Tracing an antibody interface on an Abi family protein

Target, an Abi family protein from Enterobacterales (possibly a single domain of it): MLLLKYRNDILARLGIPPGNGPILQNWLSAMNVLRNRCAHHSRIWNKVNEPKLKPLPNHPFFNKLGLTDDSYERMYGMIAILWFLIKEIGPDSKWISTVADLIDNKPELPGCNLTAMGLPNNDGFPRALFDIE

Starting antibody Fv, heavy and light variable domains: VH: EVQLQESGPSLVKPSQTLSLTCSVTGDSISSGNWSWIRKFPGNKLEYMGYIIRNGGTLYHPSLKSRISITRDTSKNQHYLQLSSVTTEDTATYYCANFTLDYWGEGTLVTVSA VL: DIVLTQSPATLSVTPGDSVSLSCRASQSVDYVLHWYQQKSHESPRLLIKYIKELDSGIPSRFSGSGSGTDFTLSINSVETEDFGMYFCQQWLTWFATFGGGTKLEIK

Here is the predicted structure of the unmutated complex.
């Protein structure tokens, strides 16, 4: 059972208008599935999200990230949502830089390209869109 | 306790840009999310838009070509600009926290030739 | 946009009376319905959030009720400081909208 007032306090802190609790629940459900996949050593590079992530329409944080409908089914959408949440909890976190380095140093494998992960193009992690170097 | 105070000119001519300042005391503006609202004569309230912690903004579609919300974290202030005003923009303008729990005192802006 | 219609536009009462103010939404606003008070020459003050949760420091004579599209603000035994404007507000969609207000005035 989820208390509506706790969801709404979280939404307000995150700069998400009230009434978007179902989107936050969708994100938490998808994150839980990802966590379970990691605990079972599953491949996650090109797996679709379960459930598919729901976007926050016209949200200023997300509007500049080059997200597509495919991104919300893929790892890039999950990265964007995780970074959004991590910045609220730890504003000094270097997590996104670590992710960028990991992606930019990944092995070149057939079928494991950046657009298959939902990134805007194959030119590396879009660091400028996340305000990192 | 967090306090908000609007300031700016009380009279603006048509076609000019209305510029208002919200000064925040008792908290850092970089730690919060902030809203602008206006009340027209006749008690009609209109939500104008917001600025969030990362500096991103969202504006009501009816205003999107004319409105700008910005901030200066070193002055602990955020700003409203509304361009190309007409007499229909005459209203009391308020700043508030994001979810409208607490509001500034408001400032009446009259748009008149 | 979701339209909020408040009724009556004006309500004249004597201190001690109990009153109810209506807010009707053009579509369901789920639970995201708030009430504000605005006295003359003052800023709006949050009274009730999420239909029925009193804000900190709000007297218990205020209460909220309703669901879906029909909402009520009740004041049990109106006091002289309660006279002023009352607005309902929703934020189910991306932008908040407000009702036209009810003026509570002394009879």
């Amino acid at each position: 059972m989820l208390l509506l007032k706790y969801r709404n306090d979280i939404l307000a802190r995150l700069g998400i208008p009230p009434g978007n609790g179902p989107i936050l629940q969708n994100w938490l459900s998808a994150m839980n599935v990802l966590r379970n996949r990691c605990a079972h050593h599953s491949r996650i590079w090109n797996k679709v999200n379960e459930p598919k992530l729901k976007p926050l329409p016209n949200h200023p944080f997300f509007n500049k990230l080059g997200l597509t409908d495919d991104s919300y089914e893929r790892m890039y959408g999950m990265i964007a949502i995780l970074w959004f949440l991590i910045k609220e909890i730890g504003p000094d976190s270097k997590w996104i830089s670590t992710v960028a380095d990991l992606i930019d140093n990944k092995p070149e494998l057939p079928g494991c390209n950046l657009t298959a992960m939902g990134l805007p193009n194959n030119d590396g992690f879009p660091r400028a869109l996340f305000d990192i170097e | 306790e967090v306090q908000l105070q609007e300031s700016g000119p009380s009279l603006v001519k048509p076609s000019q840009t209305l510029s208002l300042t919200c000064s925040v005391t008792g908290d850092s503006i970089s730690s919060g999310n902030w809203s602008w609202i206006r009340k027209f004569p006749g008690n009609k309230l209109e939500y104008m838009g917001y600025i969030i912690r990362n500096g991103g903004t969202l504006y009501h579609p009816s205003l999107k070509s004319r409105i700008s919300i910005t901030r200066d974290t070193s002055k602990n202030q955020h700003y409203l600009q509304l361009s190309s005003v007409t007499t229909e923009d005459t209203a009391t303008y308020y700043c508030a926290n994001f979810t409208l729990d607490y509001w500034g005192e408001g400032t009446l802006v009259t748009v008149s030739a | 946009d979701i339209v909020l219609t408040q009724s009556p536009a004006t309500l004249s009462v004597t201190p001690g009376d109990s009153v109810s103010l209506s807010c009707r939404a053009s579509q369901s606003v789920d639970y995201v319905l708030h009430w504000y008070q605005q006295k003359s020459h003052e800023s709006p003050r949050l009274l009730i959030k999420y239909i029925k949760e009193l804000d900190s420091g709000i007297p218990s004579r205020f209460s909220g009720s309703g669901s879906g599209t029909d909402f009520t603000l009740s004041i049990n035994s109106v006091e002289t400081e309660d006279f002023g404007m009352y607005f309902c507000q929703q934020w189910l969609t991306w932008f908040a909208t407000f009702g036209g207000g009810t003026k509570l005035e002394i009879k």

The target site includes a helix bearing N8, A12 and R13, followed by a loop running through G15, I16, P17 and P18. A second loop supplies N58 and P60, and a further helical stretch supplies K87 and E88. Antibody residues are always marked heavy or light, and are numbered sequentially along each chain; all others belong to the target. Every structure and outcome here is computed rather than measured, so real binding may differ.

Trial 1. How do light Y31->T and light W91->I alter the way the antibody recognises the target?

Prediction: Recognition worsens. Light Y31 starts out against L4 and N8, hydrogen bonding to N8, while light W91 rests on P17 and P18. Aromatic faces suit proline rings, and smaller branched side chains probably cover this surface poorly. The variant cannot be placed reliably, however, and neither substitution can be blamed alone. The starting design stays.

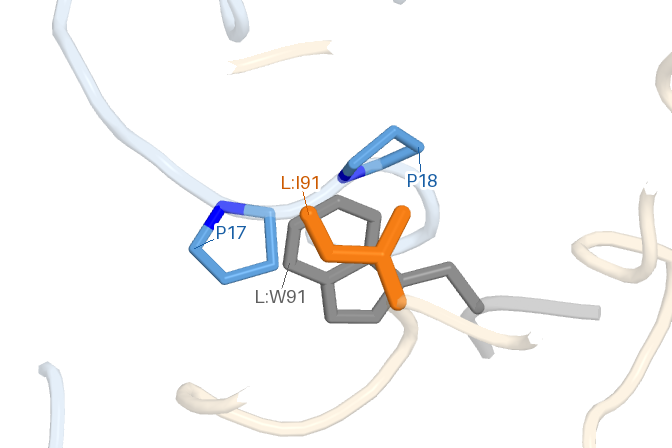
Light W91->I beside target P17 and P18, with the old side chain gray, the new one orange and target residues blue. Throughout, dashed lines are the polar contacts of just the one model drawn; the text goes by what most predictions agree on, which may be fewer bonds.

Trial 2. With heavy Y50->M and light W91->V, does binding drop?

Prediction: Yes, it drops sharply. Both substitutions remove rings that lie against proline: heavy Y50 on P60, and light W91 on P17 and P18. Flexible methionine and small valine may be poor replacements for those flat surfaces, though the new arrangement is too uncertain to inspect. Neither is kept.

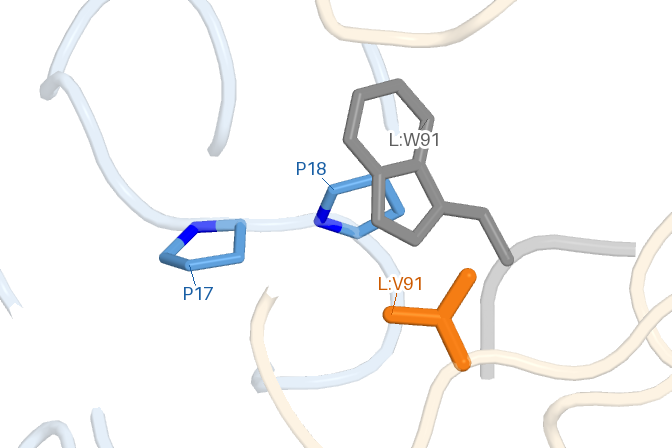
Light W91->V with target P17 and P18.

Trial 3. Would you regret ordering light L92->P with light F95->M?

Prediction: No, binding is expected to improve. Light L92 only grazes P18 and G19, its replacement makes no lasting contact, and light position 95 has none before or after. The contacts do not explain the gain, although proline might favor a useful shape of light CDR3. This becomes the best design so far.

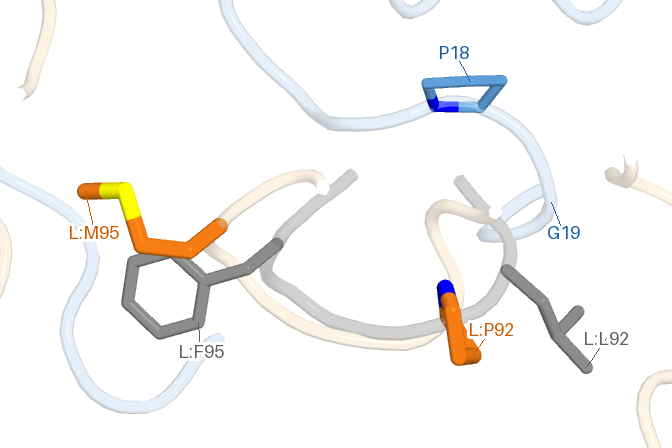
Light L92->P and light F95->M with target P18 and G19.

Trial 4. Should you expect heavy T57->A to leave binding intact, or change it?

Prediction: Change it, for the better. Threonine and alanine both just brush P60, and heavy N33 loses a hydrogen bond to the R13 backbone. The gain belongs to this one substitution, but the contacts offer no reason for it. Heavy A57 is carried forward.

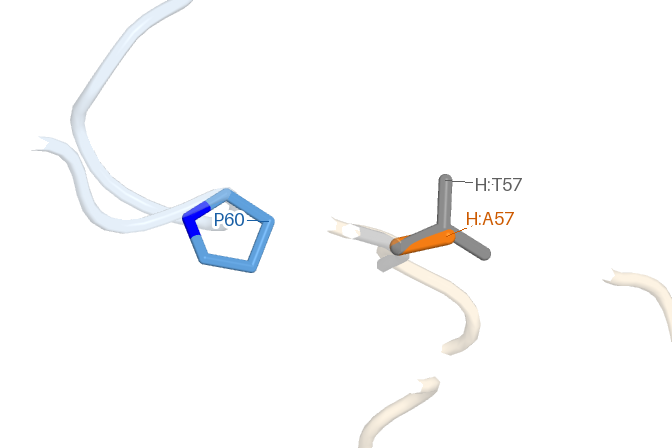
Heavy T57->A with target P60.

Trial 5. Relative to the best design so far, do heavy R53->D and light W91->F give a tighter or a looser binder?

Prediction: Looser. Heavy R53 forms a salt bridge with E88 and a hydrogen bond to the R13 backbone; the short, negative aspartate makes neither. Light F91 still lies against P17 and P18, and heavy N54 picks up contact with F61. Losing arginine is thus the likelier cause, though the smaller ring may contribute. Both are discarded.

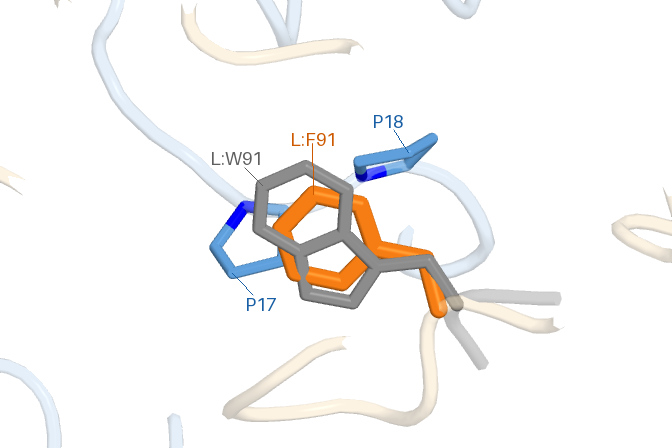
Light W91->F with target P17 and P18.

Trial 6. What do light Y31->D and light K52->D do to recognition?

Prediction: It is essentially unchanged. At this stage light Y31 touches L4, as does the aspartate replacing it, while light position 52 has no stable contact either way. The added negative charge seems tolerated here, but brings no advantage and is not kept.

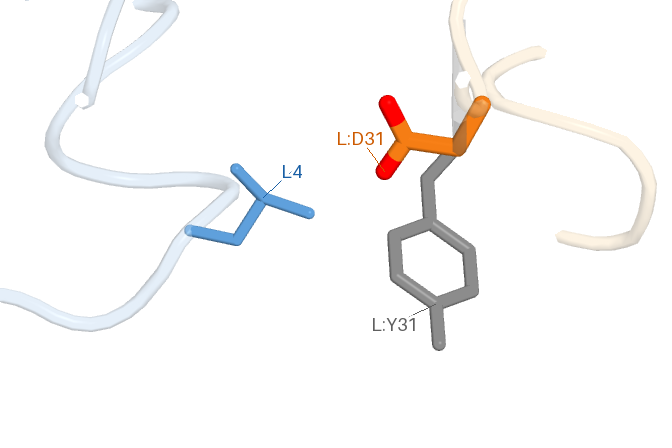
Light Y31->D with target L4.

Trial 7. Judge the variant with heavy A57->V and light V32->Y: does binding drop?

Prediction: Yes, steeply. Light V32 sits against P18, and heavy A57 skims P60. Both replacements are larger, so crowding is plausible, but no dependable model of the complex emerges to confirm it. The best design so far stands.

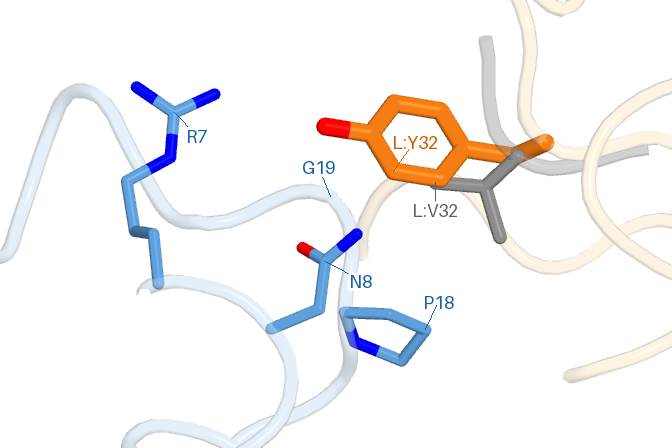
Light V32->Y with target R7, N8, P18 and G19.

Trial 8. Is heavy Y50->R with heavy A57->G an order you would regret?

Prediction: Probably; modelled binding gets much worse. Both original residues lie by P60, with heavy Y50 providing the firmer contact. Arginine may put a charge where a ring fits better, and glycine may loosen the backbone. With the variant's placement unresolved, these remain inferences. The pair is dropped.

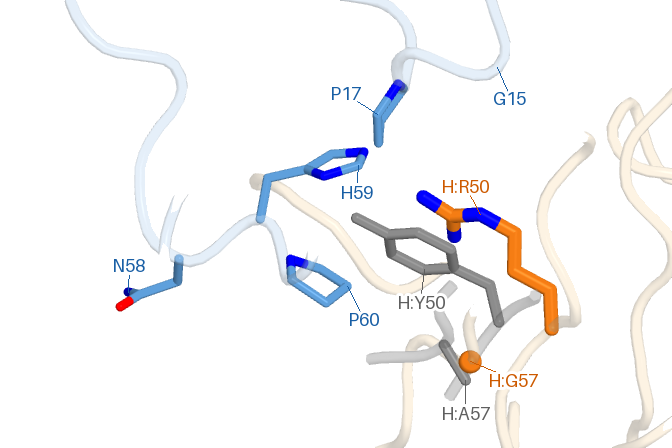
Heavy Y50->R and heavy A57->G with target G15, P17, N58, H59 and P60.

Trial 9. Will heavy D101->E and light A96->L leave binding intact, or change it?

Prediction: Change it, for the better. Neither position holds a steady contact with the target, before or after. Elsewhere, heavy N33 regains its hydrogen bond to the R13 backbone and light Y31 settles against P18, suggesting an indirect adjustment of the binding loops. Both substitutions join the best design so far.

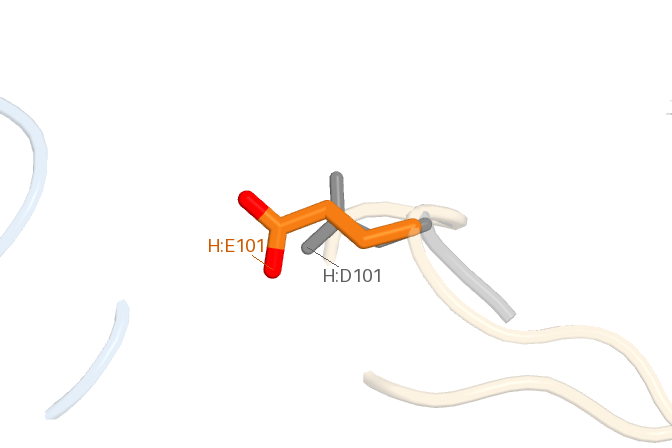
Heavy D101->E, with no target residue near enough to be drawn.

Trial 10. Is the variant with heavy R53->N and heavy F98->Y a tighter or a looser binder?

Prediction: Far looser. Heavy R53 pairs with E88 and bonds to the R13 backbone, while heavy F98 nestles against A12, G15, I16 and P17. Asparagine cannot form the salt bridge, and tyrosine brings a hydroxyl to a largely nonpolar patch. Either could hurt, and the variant has no trustworthy bound structure. Neither is retained.

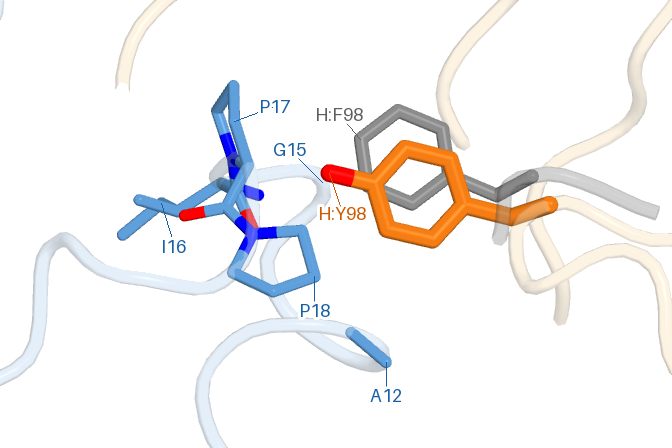
Heavy F98->Y with target A12, G15, I16, P17 and P18.

Trial 11. How do light P92->A and light T93->N alter recognition?

Prediction: Recognition improves. Light P92 faintly touches P17, G19 and N20, while light T93 contacts N20 and P57 and makes a backbone hydrogen bond to N20. Neither replacement keeps a steady contact. Light Y31 gains a hydrogen bond to N8 but gives up its hold on P18 and G21, and heavy E101 comes near the like-charged D9. So many losses leave the improvement without a clear explanation. Both substitutions are carried forward.

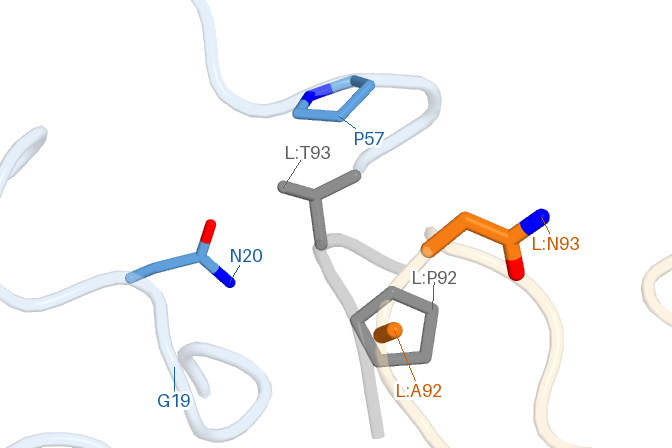
Light P92->A and light T93->N with target G19, N20 and P57.

Trial 12. Judge heavy F98->Y on its own: does binding drop?

Prediction: Yes, severely. With just one added hydroxyl, the antibody can no longer be positioned with confidence. The phenylalanine's niche among A12, G15, I16 and P17 probably lacks room or a hydrogen bond partner for it. This could account for trial 10 without any effect from heavy R53->N. Heavy F98 stays.

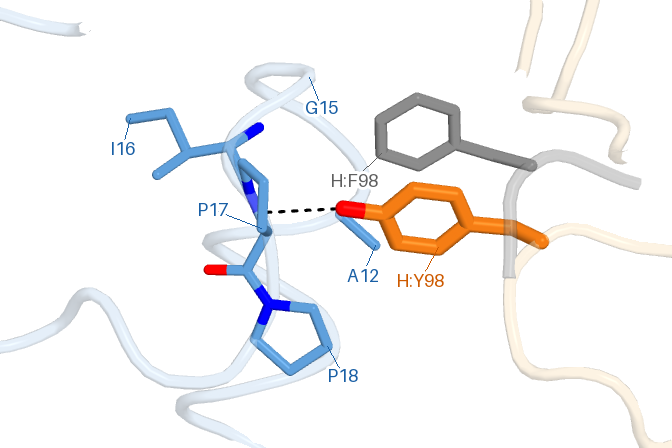
Heavy F98->Y beside target A12, G15, I16, P17 and P18.

Trial 13. Would you regret ordering heavy N33->Y with heavy G56->F?

Prediction: Probably; expected binding is far weaker. The compact amide of heavy N33 hydrogen bonds to the backbone of A12 and R13, a geometry tyrosine is unlikely to reproduce. Heavy G56 lies at the fringe of P60 and may not accommodate a ring. How the variant would sit is unclear, and it is set aside.

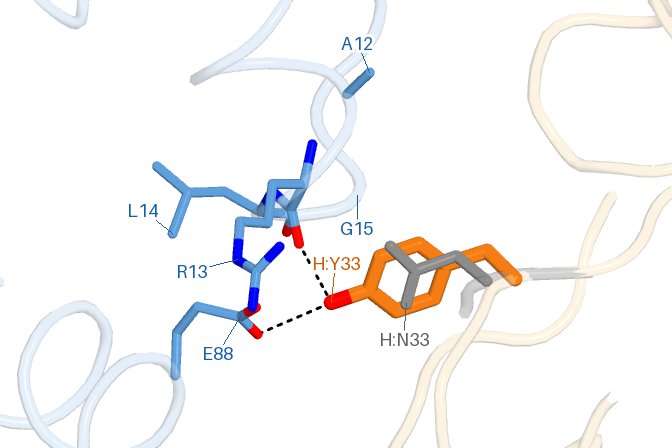
Heavy N33->Y with target A12, R13, L14, G15 and E88.

Trial 14. Should you expect heavy G56->E and light W94->I to preserve binding, or change it?

Prediction: Change it, much for the worse. Heavy E56 turns a glancing touch on P60 into packing and forms a salt bridge with K64. Light I94 keeps the tryptophan's contact with N58 and adds P57, while light Y31 loses G19. These mostly favorable-looking contacts do not explain the decline; glycine's backbone freedom or tryptophan's broad face may matter more. Neither substitution is kept.

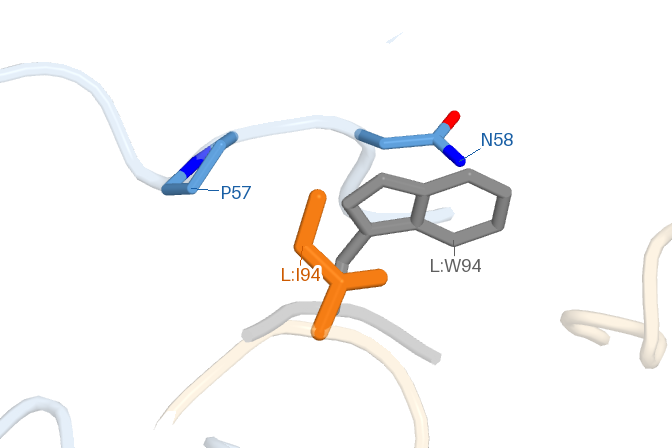
Light W94->I with target P57 and N58.

Trial 15. Compared with the best design so far, do heavy R53->Y and heavy L58->F make binding tighter or looser?

Prediction: Much looser. Heavy Y53 leans on L14, and the salt bridge to E88 is gone. Heavy F58 keeps P60 but loses N58, and heavy Y50 comes away from P60. New hydrogen bonds from light Y31 and light W91 apparently do not compensate, though the blame cannot be divided between the substitutions. Both are rejected.

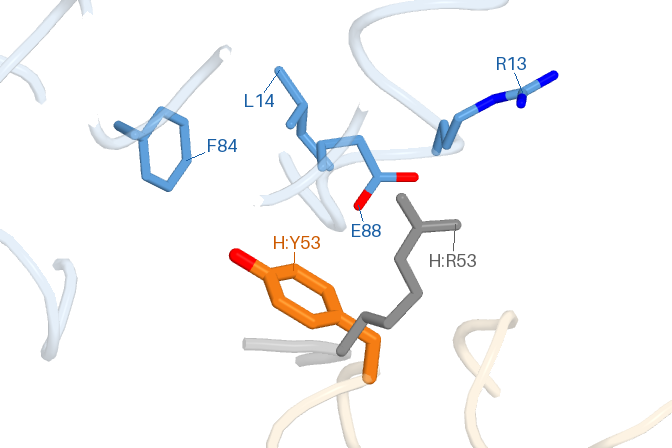
Heavy R53->Y with target R13, L14, F84 and E88.

The overall best design comes from trial 11. It carries heavy T57->A and D101->E, with light L92->A (by way of proline), T93->N, F95->M and A96->L. It is predicted to be far better than the start, and its interface is modelled with confidence.

Final sequence: VH: EVQLQESGPSLVKPSQTLSLTCSVTGDSISSGNWSWIRKFPGNKLEYMGYIIRNGGALYHPSLKSRISITRDTSKNQHYLQLSSVTTEDTATYYCANFTLEYWGEGTLVTVSA VL: DIVLTQSPATLSVTPGDSVSLSCRASQSVDYVLHWYQQKSHESPRLLIKYIKELDSGIPSRFSGSGSGTDFTLSINSVETEDFGMYFCQQWANWMLTFGGGTKLEIK

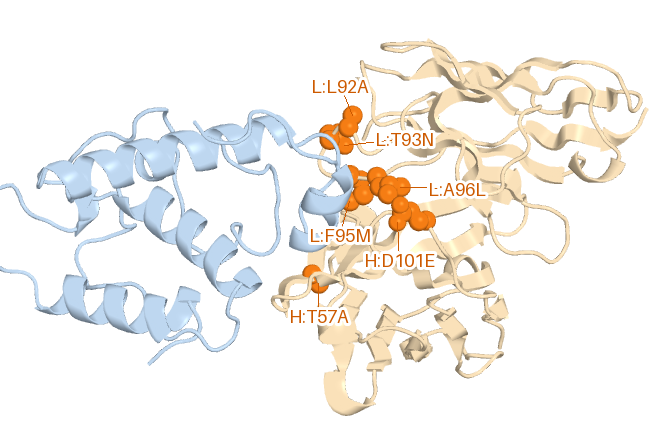
The whole final complex, with the target pale blue, the antibody pale orange and side chains that differ from the start as orange spheres.

The predictions favor nonpolar, often aromatic, cover for this target's proline-bearing loops. The clearest case is phenylalanine at heavy 98, against A12 and G15 through P17, where even tyrosine should be avoided. Paired substitutions suggest, less firmly, keeping an aromatic at light 91 and compact valine at light 32 by P18, tyrosine at heavy 50 on P60, and leucine at heavy 58 and tryptophan at light 94 by N58.

Among polar contacts, they favor a small amide at heavy 33 for the A12 and R13 backbone, and positive arginine at heavy 53 for E88. They caution against extra bulk at heavy 56, again on paired evidence, while light 31 appears more tolerant. The predicted gains come from positions with little or no direct contact in the final design, namely heavy 57 and 101 and light 92, 93, 95 and 96, which favors preserving the central contacts and varying the residues around them.